Researcher: The target is protein phosphatase methylesterase 1 from Schizosaccharomyces pombe.

Target sequence: MAFRKEELSQTLYENESEQSSETKELMLNNEESLSDWRNYFDEKLTIPGESGALNGTINGYLTLPQPDGCLLVLQHGAGSSAMSFAPVTQELLSNSDNKVGFLALDLRAHGETTLEPESDMSLETLSKDFTHAVSYVQRMFELDEKIILVGHSLGGAICAYCAFQKTIPNTSGLVVIDVVEGTAMEALGFMKTYLSNRPTSFKSIDDAISWHIKTLVTRNRLSACITVPSLLVQQEDGTFVWRTDLYKTSPYWMDWFKGLSDKFLRAPYGRMLIVAGTDRLDKTLTIGQMQGKYQLEILPETGHFVHEDVPAKISSLLLNFWHRNQPLVLPPKVGATPVLQ

Starting binder: DDDLPLFYFKPDLEDLPDIKDGFVGIGIFKNPENPKEAIVILIKLEDGKEKEKILTVDYDESLSGDEIMKKVEEKLTPEEIEKLKRFMRLIHIL

Here is the predicted structure of the unmutated complex.
């Protein structure tokens, strides 16, 4: 018997006196409705690959900015999806009076993106995909608003690469979430163990969500209900397997993060780095912070998926960053502007 | 099934050649003799040598991983807590 989304949601909110345990169970039972992208974005985009749609498409989600706003371009990390940012966009919609727009993209071999070959996961290829998708959206919707690049982990490395190389017009800021070159290199030694220890399949989406909470991948159950379904593909036998075969990406791991600190520090825009816990910066980033080259935010009660763990705080940080990094509008020079009207 | 870990992560130390100190592994198991407890085994390196630290914490099936780890932290020094948090962040870096 299928639950009707609207009826179950009403039941949850109309019974305040009995909400603790039952509300959690009912929200878990409504995971498909919580993971519907329509709750977080206005449009779903199918962006033809650079060589045309016959070589695959890039999946994205879009909410257009208002005039005088900005577009946040949101790039998830390896093994995640564009829906990783859905909890943040929900908070931004509540807090920004709809002036901030969003573009969230599925990487090659992730989510609903179908670009071929999926095996080419080099930083250069991923950055070309990213640049192409952003450029396509800017042209299709005739967007001339400023862009802030926001990347999580591998997505941070992609955004820093594109910012440093200046591949995306109208970029005004760079935000990197929970990736630092030195720490990333250290963590690669744990990566093979992580991938070999995690389940190869789940019997249900609920089991996958519970696993993420039990093993501390995600600390925020509401966020996990929103994001985890997008990580999985249902097999013919009804089980759910990972959409992305991360172990096959291992030849690229070092090159993803090599030079990240330098690229971040040399990007010619306002910059913010958000890190979980009290992780230490590498020497290069420590010097850069002391020189005032970027804004550092440390969120000590979060895991690696900072933006999923504390989406309200991340929303606040992104809005404040946008306001601090708006370009100055200089008045027209008196007598210097031709009176050609 | 009752013998399966609630959580288990132990790397091949050959994959960690540059790590000489700090936590590198964790196992969390239901206590077979007391269903209201979990046994926690922390694996650490001290000067490159593997050591274990074994704890018990209050447990029930409703606890999240974060709730279990907070109980573990209550039994650690502040220095150990910081090292454990750093380790837990490293294993989820993608």
């Amino acid at each position: 018997m299928a639950f009707r989304k609207e009826e179950l949601s009403q039941t949850l909110y109309e019974n305040e006196s009995e909400q603790s345990s039952e509300t959690k169970e009912l929200m878990l039972n409504n995971e498909e409705s919580l993971s519907d992208w329509r709750n977080y974005f206005d449009e779903k985009l199918t962006i033809p690959g650079e060589s045309g749609a016959l070589n695959g498409t890039i999946n994205g989600y879009l909410t257009l900015p208002q005039p005088d706003g900005c577009l946040l371009v949101l790039q998830h990390g390896a093994g995640s999806s564009a829906m990783s940012f859905a909890p943040v966009t929900q908070e931004l919609l509540s807090n920004s009076d709809n002036k901030v727009g969003f573009l969230a993209l599925d990487l090659r071999a992730h989510g609903e993106t179908t670009l071929e070959p999926e095996s080419d996961m080099s930083l250069e290829t991923l950055s070309k995909d990213f640049t192409h998708a952003v450029s396509y959206v800017q042209r299709m919707f005739e967007l001339d608003e400023k862009i802030i690049l926001v990347g999580h982990s591998l997505g941070g490395a992609i955004c820093a690469y594109c910012a440093f190389q200046k591949t995306i017009p109208n970029t005004s800021g760079l935000v990197v979430i929970d990736v630092v070159e030195g720490t990333a290199m250290e963590a690669l030694g744990f990566m093979k163990t992580y991938l070999s220890n995690r389940p190869t399949s789940f019997k249900s989406i609920d089991d996958a969500i519970s696993w993420h909470i039990k093993t501390l991948v995600t600390r925020n159950r509401l966020s996990a209900c929103i994001t985890v379904p997008s990580l999985l593909v249902q097999q013919e036998d009804g089980t759910f397997v990972w959409r992305t075969d991360l172990y096959k990406t291992s030849p690229y791991w070092m090159d993803w993060f090599k030079g990240l600190s330098d690229k971040f520090l040399r990007a010619p825009y306002g910059r913010m780095l958000i890190v979980a816990g009290t992780d230490r910066l590498d020497k290069t980033l420590t010097i850069g912070q002391m020189q005032g080259k970027y804004q550092l935010e440390i969120l000590p009660e979060t895991g690696h998926f900072v933006h999923e763990d504390v989406p309200a705080k991340i929303s606040s940080l992104l809005l404040n960053f946008w306001h601090r990094n708006q370009p100055l509008v200089l008045p027209p020079k008196v007598g210097a502007t031709p009176v050609l009207q | 099934d009752d013998d399966l870990p609630l959580f288990y992560f132990k790397p091949d130390l050959e994959d960690l050649p540059d790590i000489k100190d700090g936590f590198v592994g964790i196992g969390i198991f239901k206590n077979p003799e007391n269903p209201k407890e979990a046994i926690v085994i922390l694996i650490k390196l001290e000067d490159g040598k593997e050591k274990e630290k074994i704890l018990t914490v209050d447990y029930d099936e409703s606890l999240s991983g974060d709730e279990i780890m907070k109980k573990v932290e209550e039994k650690l020094t502040p220095e150990e807590i910081e090292k454990l948090k750093r380790f837990m962040r490293l294993i989820h870096i993608l």

Modeller: Every structure and every effect on binding here is a computed prediction, with no measurement behind it.

Researcher: Suppose the binder carries the swaps P11A and R89Y. Is it predicted to bind more poorly?

Modeller: No, better. In the binder's second helix, R89 forms a salt bridge with the target's D279. Tyrosine instead hydrogen-bonds to D178 and D279 and packs more broadly, reaching G303 and H304. Loop position 11 shifts from the target's T193 to F190. Either swap could be responsible, and both enter the working design.

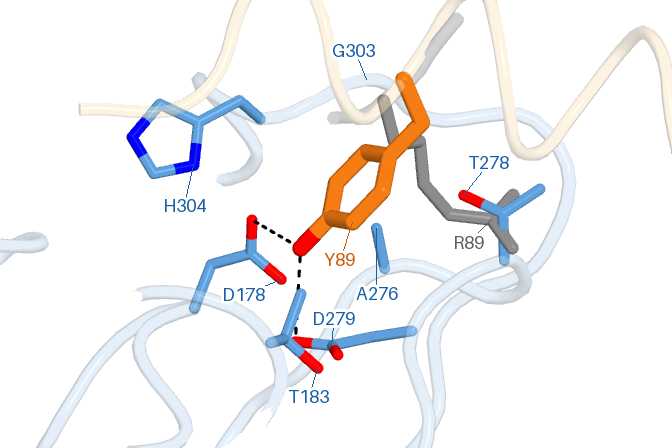
R89Y near target D178, D279 and H304, with the old side chain gray, the new one orange and target residues blue. Throughout, dashed lines are the polar contacts of just the one model drawn; the text counts only contacts that most of the models share.

Researcher: Are D12N and L94M tolerated without loss of predicted affinity?

Modeller: Yes, it is essentially unchanged. N12 gains a backbone hydrogen bond to the target's T193. At the binder's tip, methionine occupies much the same hydrophobic pocket as leucine, against target A78, M191 and W253. The working design stays.

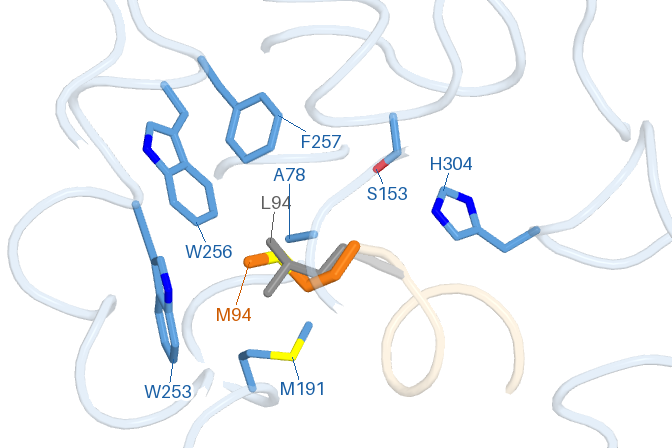
L94M among target A78, M191, W253 and W256.

Researcher: Should L90H, H92W and L94R count as a predicted downgrade?

Modeller: Yes, a large one, and they are dropped. No reliable bound arrangement emerges, so any explanation is tentative. L90 rests on the target's A187 and F190, H92 fits against Y194, L216 and V217, and L94 fills the pocket. Added polarity, bulk or buried charge could each disrupt that fit.

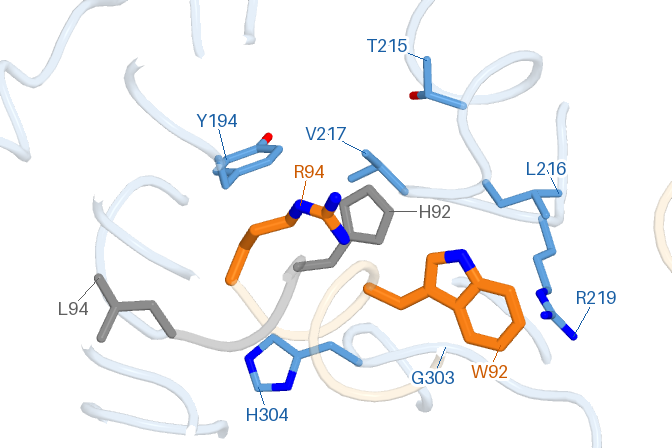
L94R and H92W with target Y194, L216, V217 and H304.

Researcher: Do E61D, I93F and L94F make the modelled association less stable?

Modeller: No, more stable. F93 keeps isoleucine's contacts with target A187 and H304 and adds V179 and A184. F94 lies against M191, L246, W253 and W256. Loop residue D61 retains the backbone hydrogen bond to the target's K214, which the binder's Y59 now also engages. The rings plausibly fill hydrophobic space better, though no swap is isolated. All three carry forward.

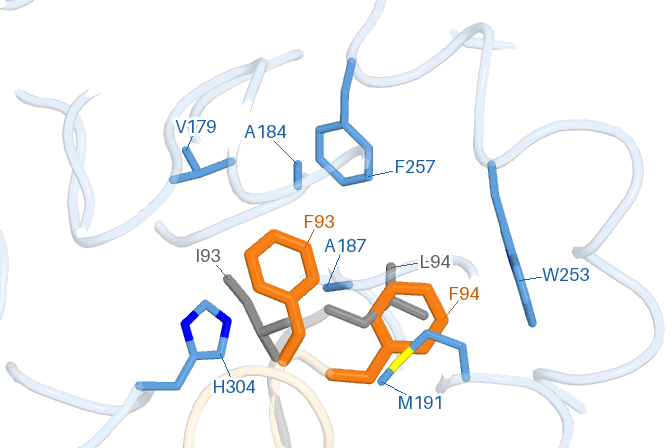
L94F and I93F among target V179, A184, M191 and W253.

Researcher: Suppose we add S64A, K70R and F94Y. Would we expect a poorer binder?

Modeller: No, one about as good, so the working design stands. Position 64 only grazes the target's I213, and 70 makes no lasting contact. Y94 keeps target M191 and L246 and trades the tryptophans for Y194 and F305, suggesting that the pocket accepts another aromatic ring.

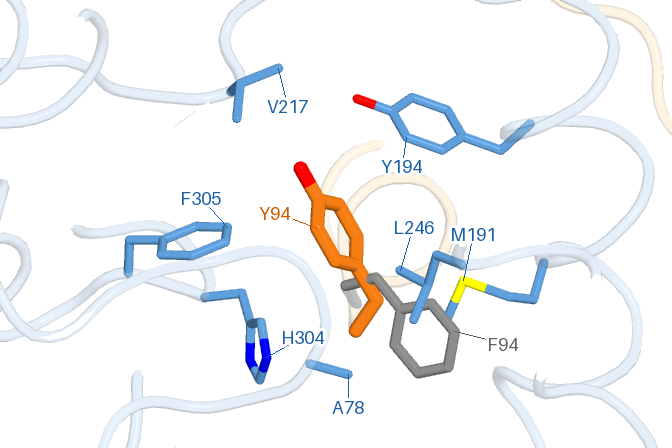
F94Y beside target M191, Y194, L246 and F305.

Researcher: Can the binder take M69I and H92V without losing predicted affinity?

Modeller: No, affinity falls, and both are discarded. I69, in the first helix, sits more firmly on the target's L216. But V92 touches only Y194, whereas histidine also reaches L216 and V217 and hydrogen-bonds to the T215 backbone. Valine's short, nonpolar side chain may be the problem, although the swaps come together.

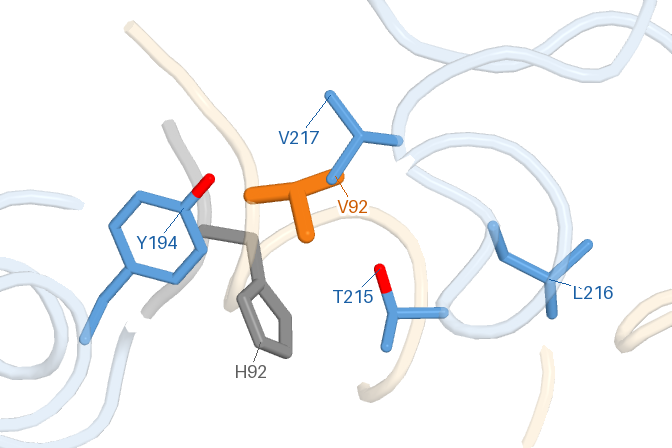
H92V with target Y194, T215, L216 and V217.

Researcher: Is the candidate with Y89R and F93V a predicted step down?

Modeller: No, a sideways move, and it is not kept. R89 gives up the hydrogen bond to target D178 but restores the D279 salt bridge. V93 loses V179 and A184, yet touches M191 and makes backbone hydrogen bonds to S153 and H304. Neither aromatic ring appears indispensable.

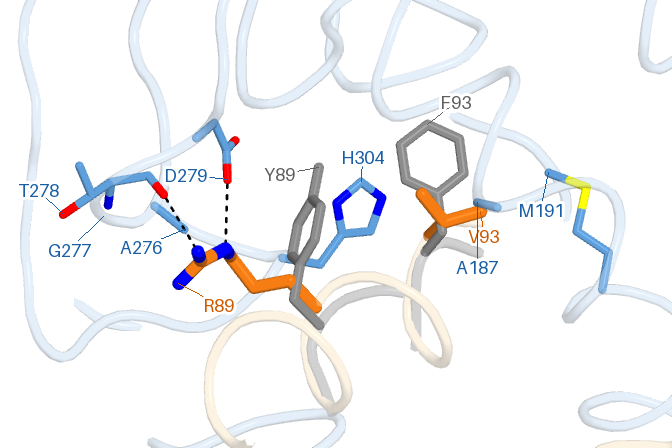
F93V and Y89R near target A187, M191, D279 and H304.

Researcher: Do L16Y, R86Q and F94V destabilize the predicted complex?

Modeller: Yes, it is less stable, so the working design stays. Loop residue Y16 keeps leucine's packing on target G189 and F190 and adds hydrogen bonds to their backbone. However, Q86 loses the salt bridge to E186, and V94 packs only on Y194, leaving M191, L246 and the tryptophans. An underfilled pocket is one plausible cause.

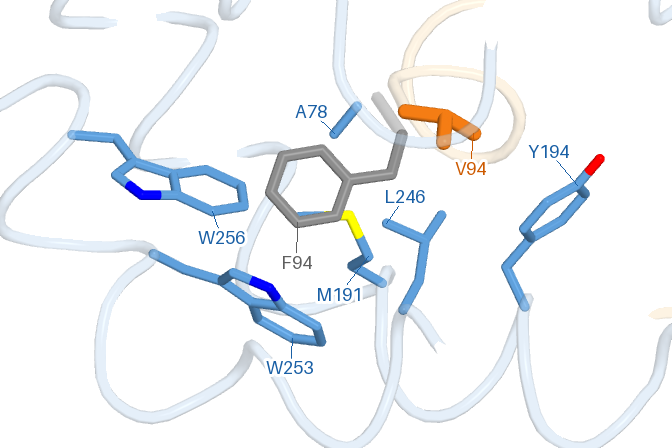
F94V with target M191, Y194, L246 and W253.

Researcher: Suppose F7Y, D15Q and G65Q are present. Is binding predicted to be poorer?

Modeller: Yes, poorer, and they are left out. Positions 7 and 15 keep their contacts with target T215 and G189. G65, in the first helix, makes a backbone-to-backbone hydrogen bond with the target's I213. With glutamine that bond disappears, as do those from binder Y59, D61 and L63 to K214. A side chain here may prevent the backbones from approaching closely.

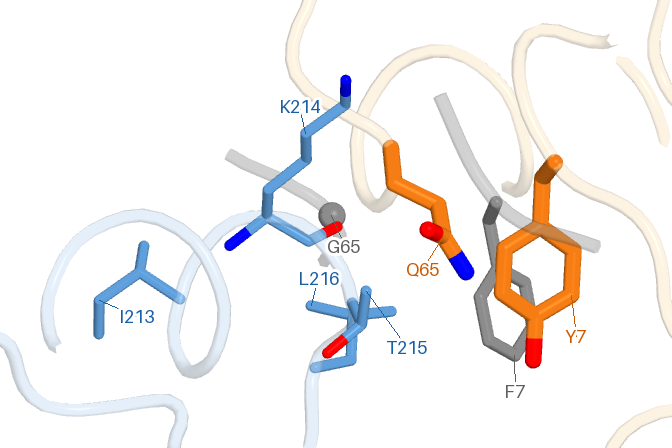
G65Q and F7Y along target I213, K214, T215 and L216.

Researcher: Are R86A and L90I tolerated in the predictions?

Modeller: Yes, with affinity about the same, and the working design is unchanged. In the second helix, I90 still covers the target's A187 and F190. A86 abandons the salt bridge to E186, which therefore seems dispensable here.

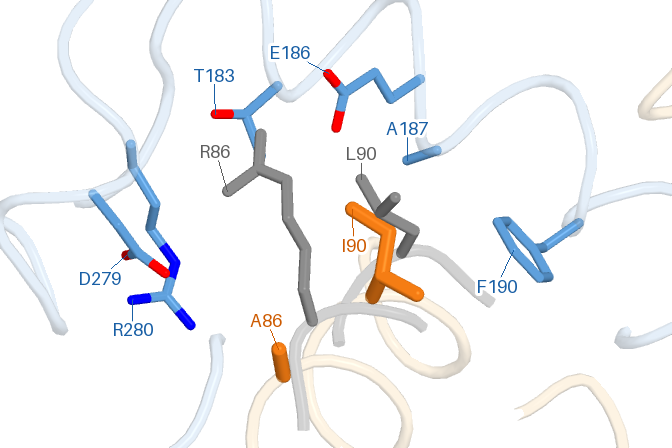
L90I and R86A near target E186, A187 and F190.

Researcher: Would K10R with D66E be a predicted downgrade?

Modeller: No, essentially level, and the pair is not adopted. Either side chain at 10 merely brushes target T193 and N197. In the first helix, E66 preserves aspartate's L216 contact and R219 salt bridge, but comes near the target's like-charged E301.

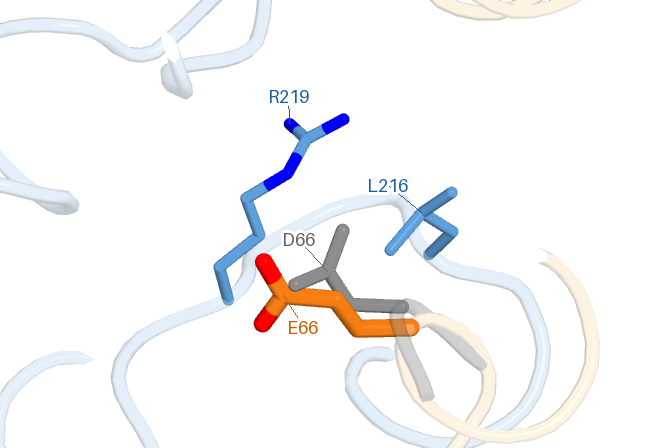
D66E beside target L216 and R219.

Researcher: Do F7W, Y89V and F93L make the computed association less stable?

Modeller: No, stability is similar, so we keep the working design. V89 loses the hydrogen bond to target D178 and rests on R280. Meanwhile W7, on the first strand, extends from T215 to L216, and L93 keeps A184 and A187 while reaching M191 and F257. Gains and losses may offset each other.

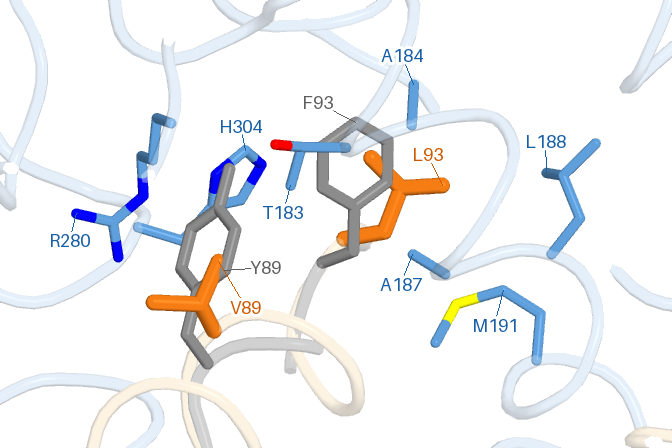
F93L and Y89V with target A184, A187, M191 and R280.

Researcher: Suppose D66E comes with M88I. Would we expect poorer binding?

Modeller: No, better, and both join the working design. In the second helix, I88 packs against the target's L216, which methionine only grazes. E66 touches R219 but loses the salt bridge and lies near E301, so its contacts do not explain the gain. Elsewhere, binder F94 gains a backbone hydrogen bond to target S153. D66E is neutral alongside K10R, which hints at a role for I88 without isolating it.

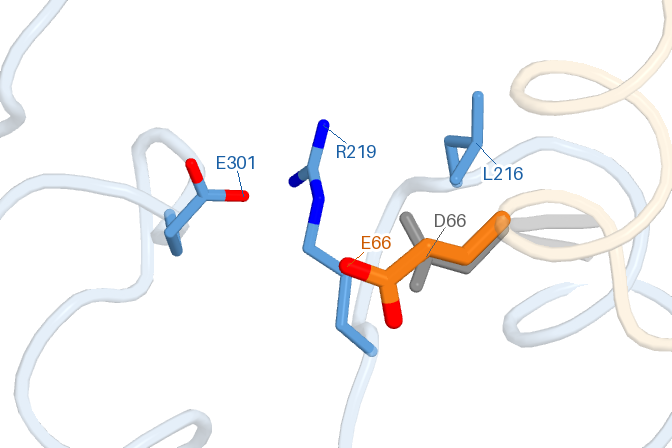
D66E near target L216, R219 and E301, with the old binder laid onto the new pose.

Researcher: Are F7M, G65E and R86K tolerated without loss of modelled affinity?

Modeller: No, the loss is large, and they are dropped. M7 keeps target T215 and adds L216. K86 retains the E186 salt bridge, but loses arginine's hydrogen bond to the T278 backbone and approaches the positive R280. E65 loses the bond to I213, and binder D61 and L63 release K214. That echoes G65Q and suggests crowding, though the other swaps may contribute.

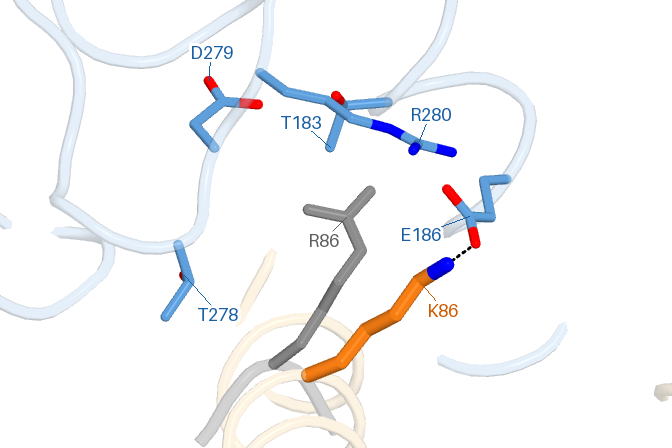
R86K among target E186, T278 and R280.

Researcher: Should I39K, K85R and I88K be considered a downgrade in the predictions?

Modeller: Yes, a downgrade, and the working design holds. Strand position 39 has no stable target contact, and 85 only skims T278 and, as arginine, E301. K88 hydrogen-bonds to the target's T215 backbone but gives up L216, as does the binder's H92. Charge may suit this hydrophobic spot poorly, though an effect of K39 on the binder's fold is also possible.

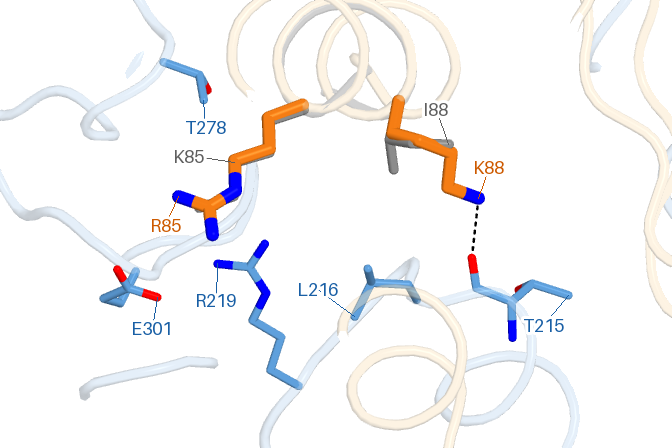
I88K and K85R near target T215, L216, T278 and E301.

Researcher: Do F9P, D12N and E66V make the predicted association less stable?

Modeller: Yes, less stable, so none is kept. N12 preserves the backbone hydrogen bond to target T193, and V66 packs on L216 and R219. On the first strand, F9 covers the target's F190, T193 and Y194, whereas proline hardly reaches N197. Lost packing and proline's poor fit in strands are plausible causes.

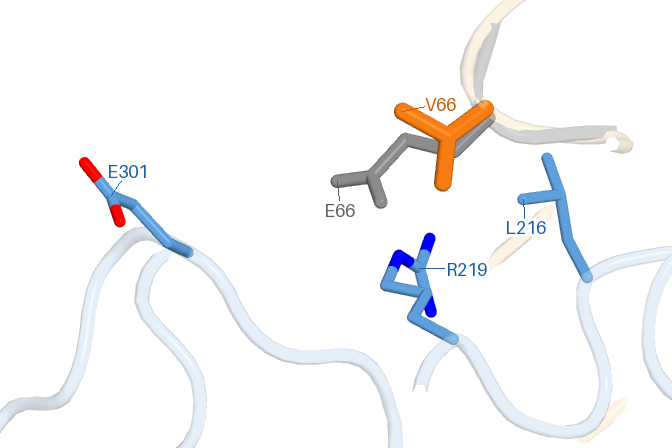
E66V beside target L216, R219 and E301.

Researcher: Which design comes out best overall?

Modeller: The one carrying P11A, E61D, D66E, M88I, R89Y, I93F and L94F. It is predicted to bind far better than the start, with a confidently modelled interface.

Final binder: DDDLPLFYFKADLEDLPDIKDGFVGIGIFKNPENPKEAIVILIKLEDGKEKEKILTVDYDDSLSGEEIMKKVEEKLTPEEIEKLKRFIYLIHFF

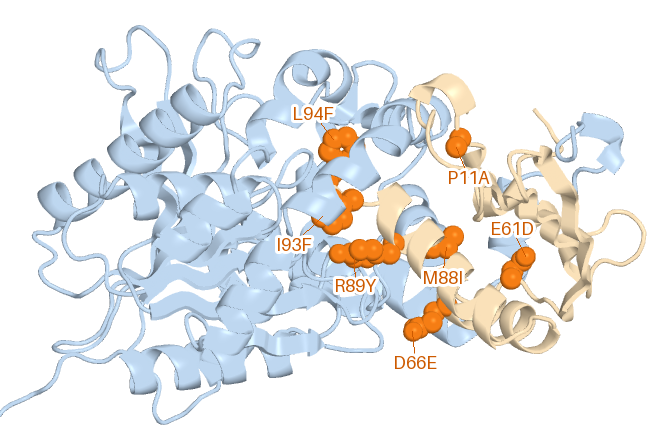
The whole final complex, with the target pale blue, the binder pale orange and side chains that differ from the start as orange spheres.

Researcher: What does this target want from a binder?

Modeller: With the caution that every candidate combines swaps, the predictions favor a large, uncharged side chain at binder position 94, in the pocket lined by target M191, L246 and W253. They favor a hydrophobic residue at 93 against A187, and hydrophobic cover of F190 by binder F9, L16, F87, L90 and I91.

Around the target's L216, they favor isoleucine at 88 and histidine at 92, whose ring both packs and hydrogen-bonds. Glycine at 65 appears to let the binder's backbone meet target I213 and K214. Tyrosine at 89 suits the acidic D178 and D279, though that position is flexible, and the salt bridges from 66 and 86 look optional.

The predictions argue against long side chains at 65, proline at 9, valine at 92 or 94, and positive charge at 88 or 94.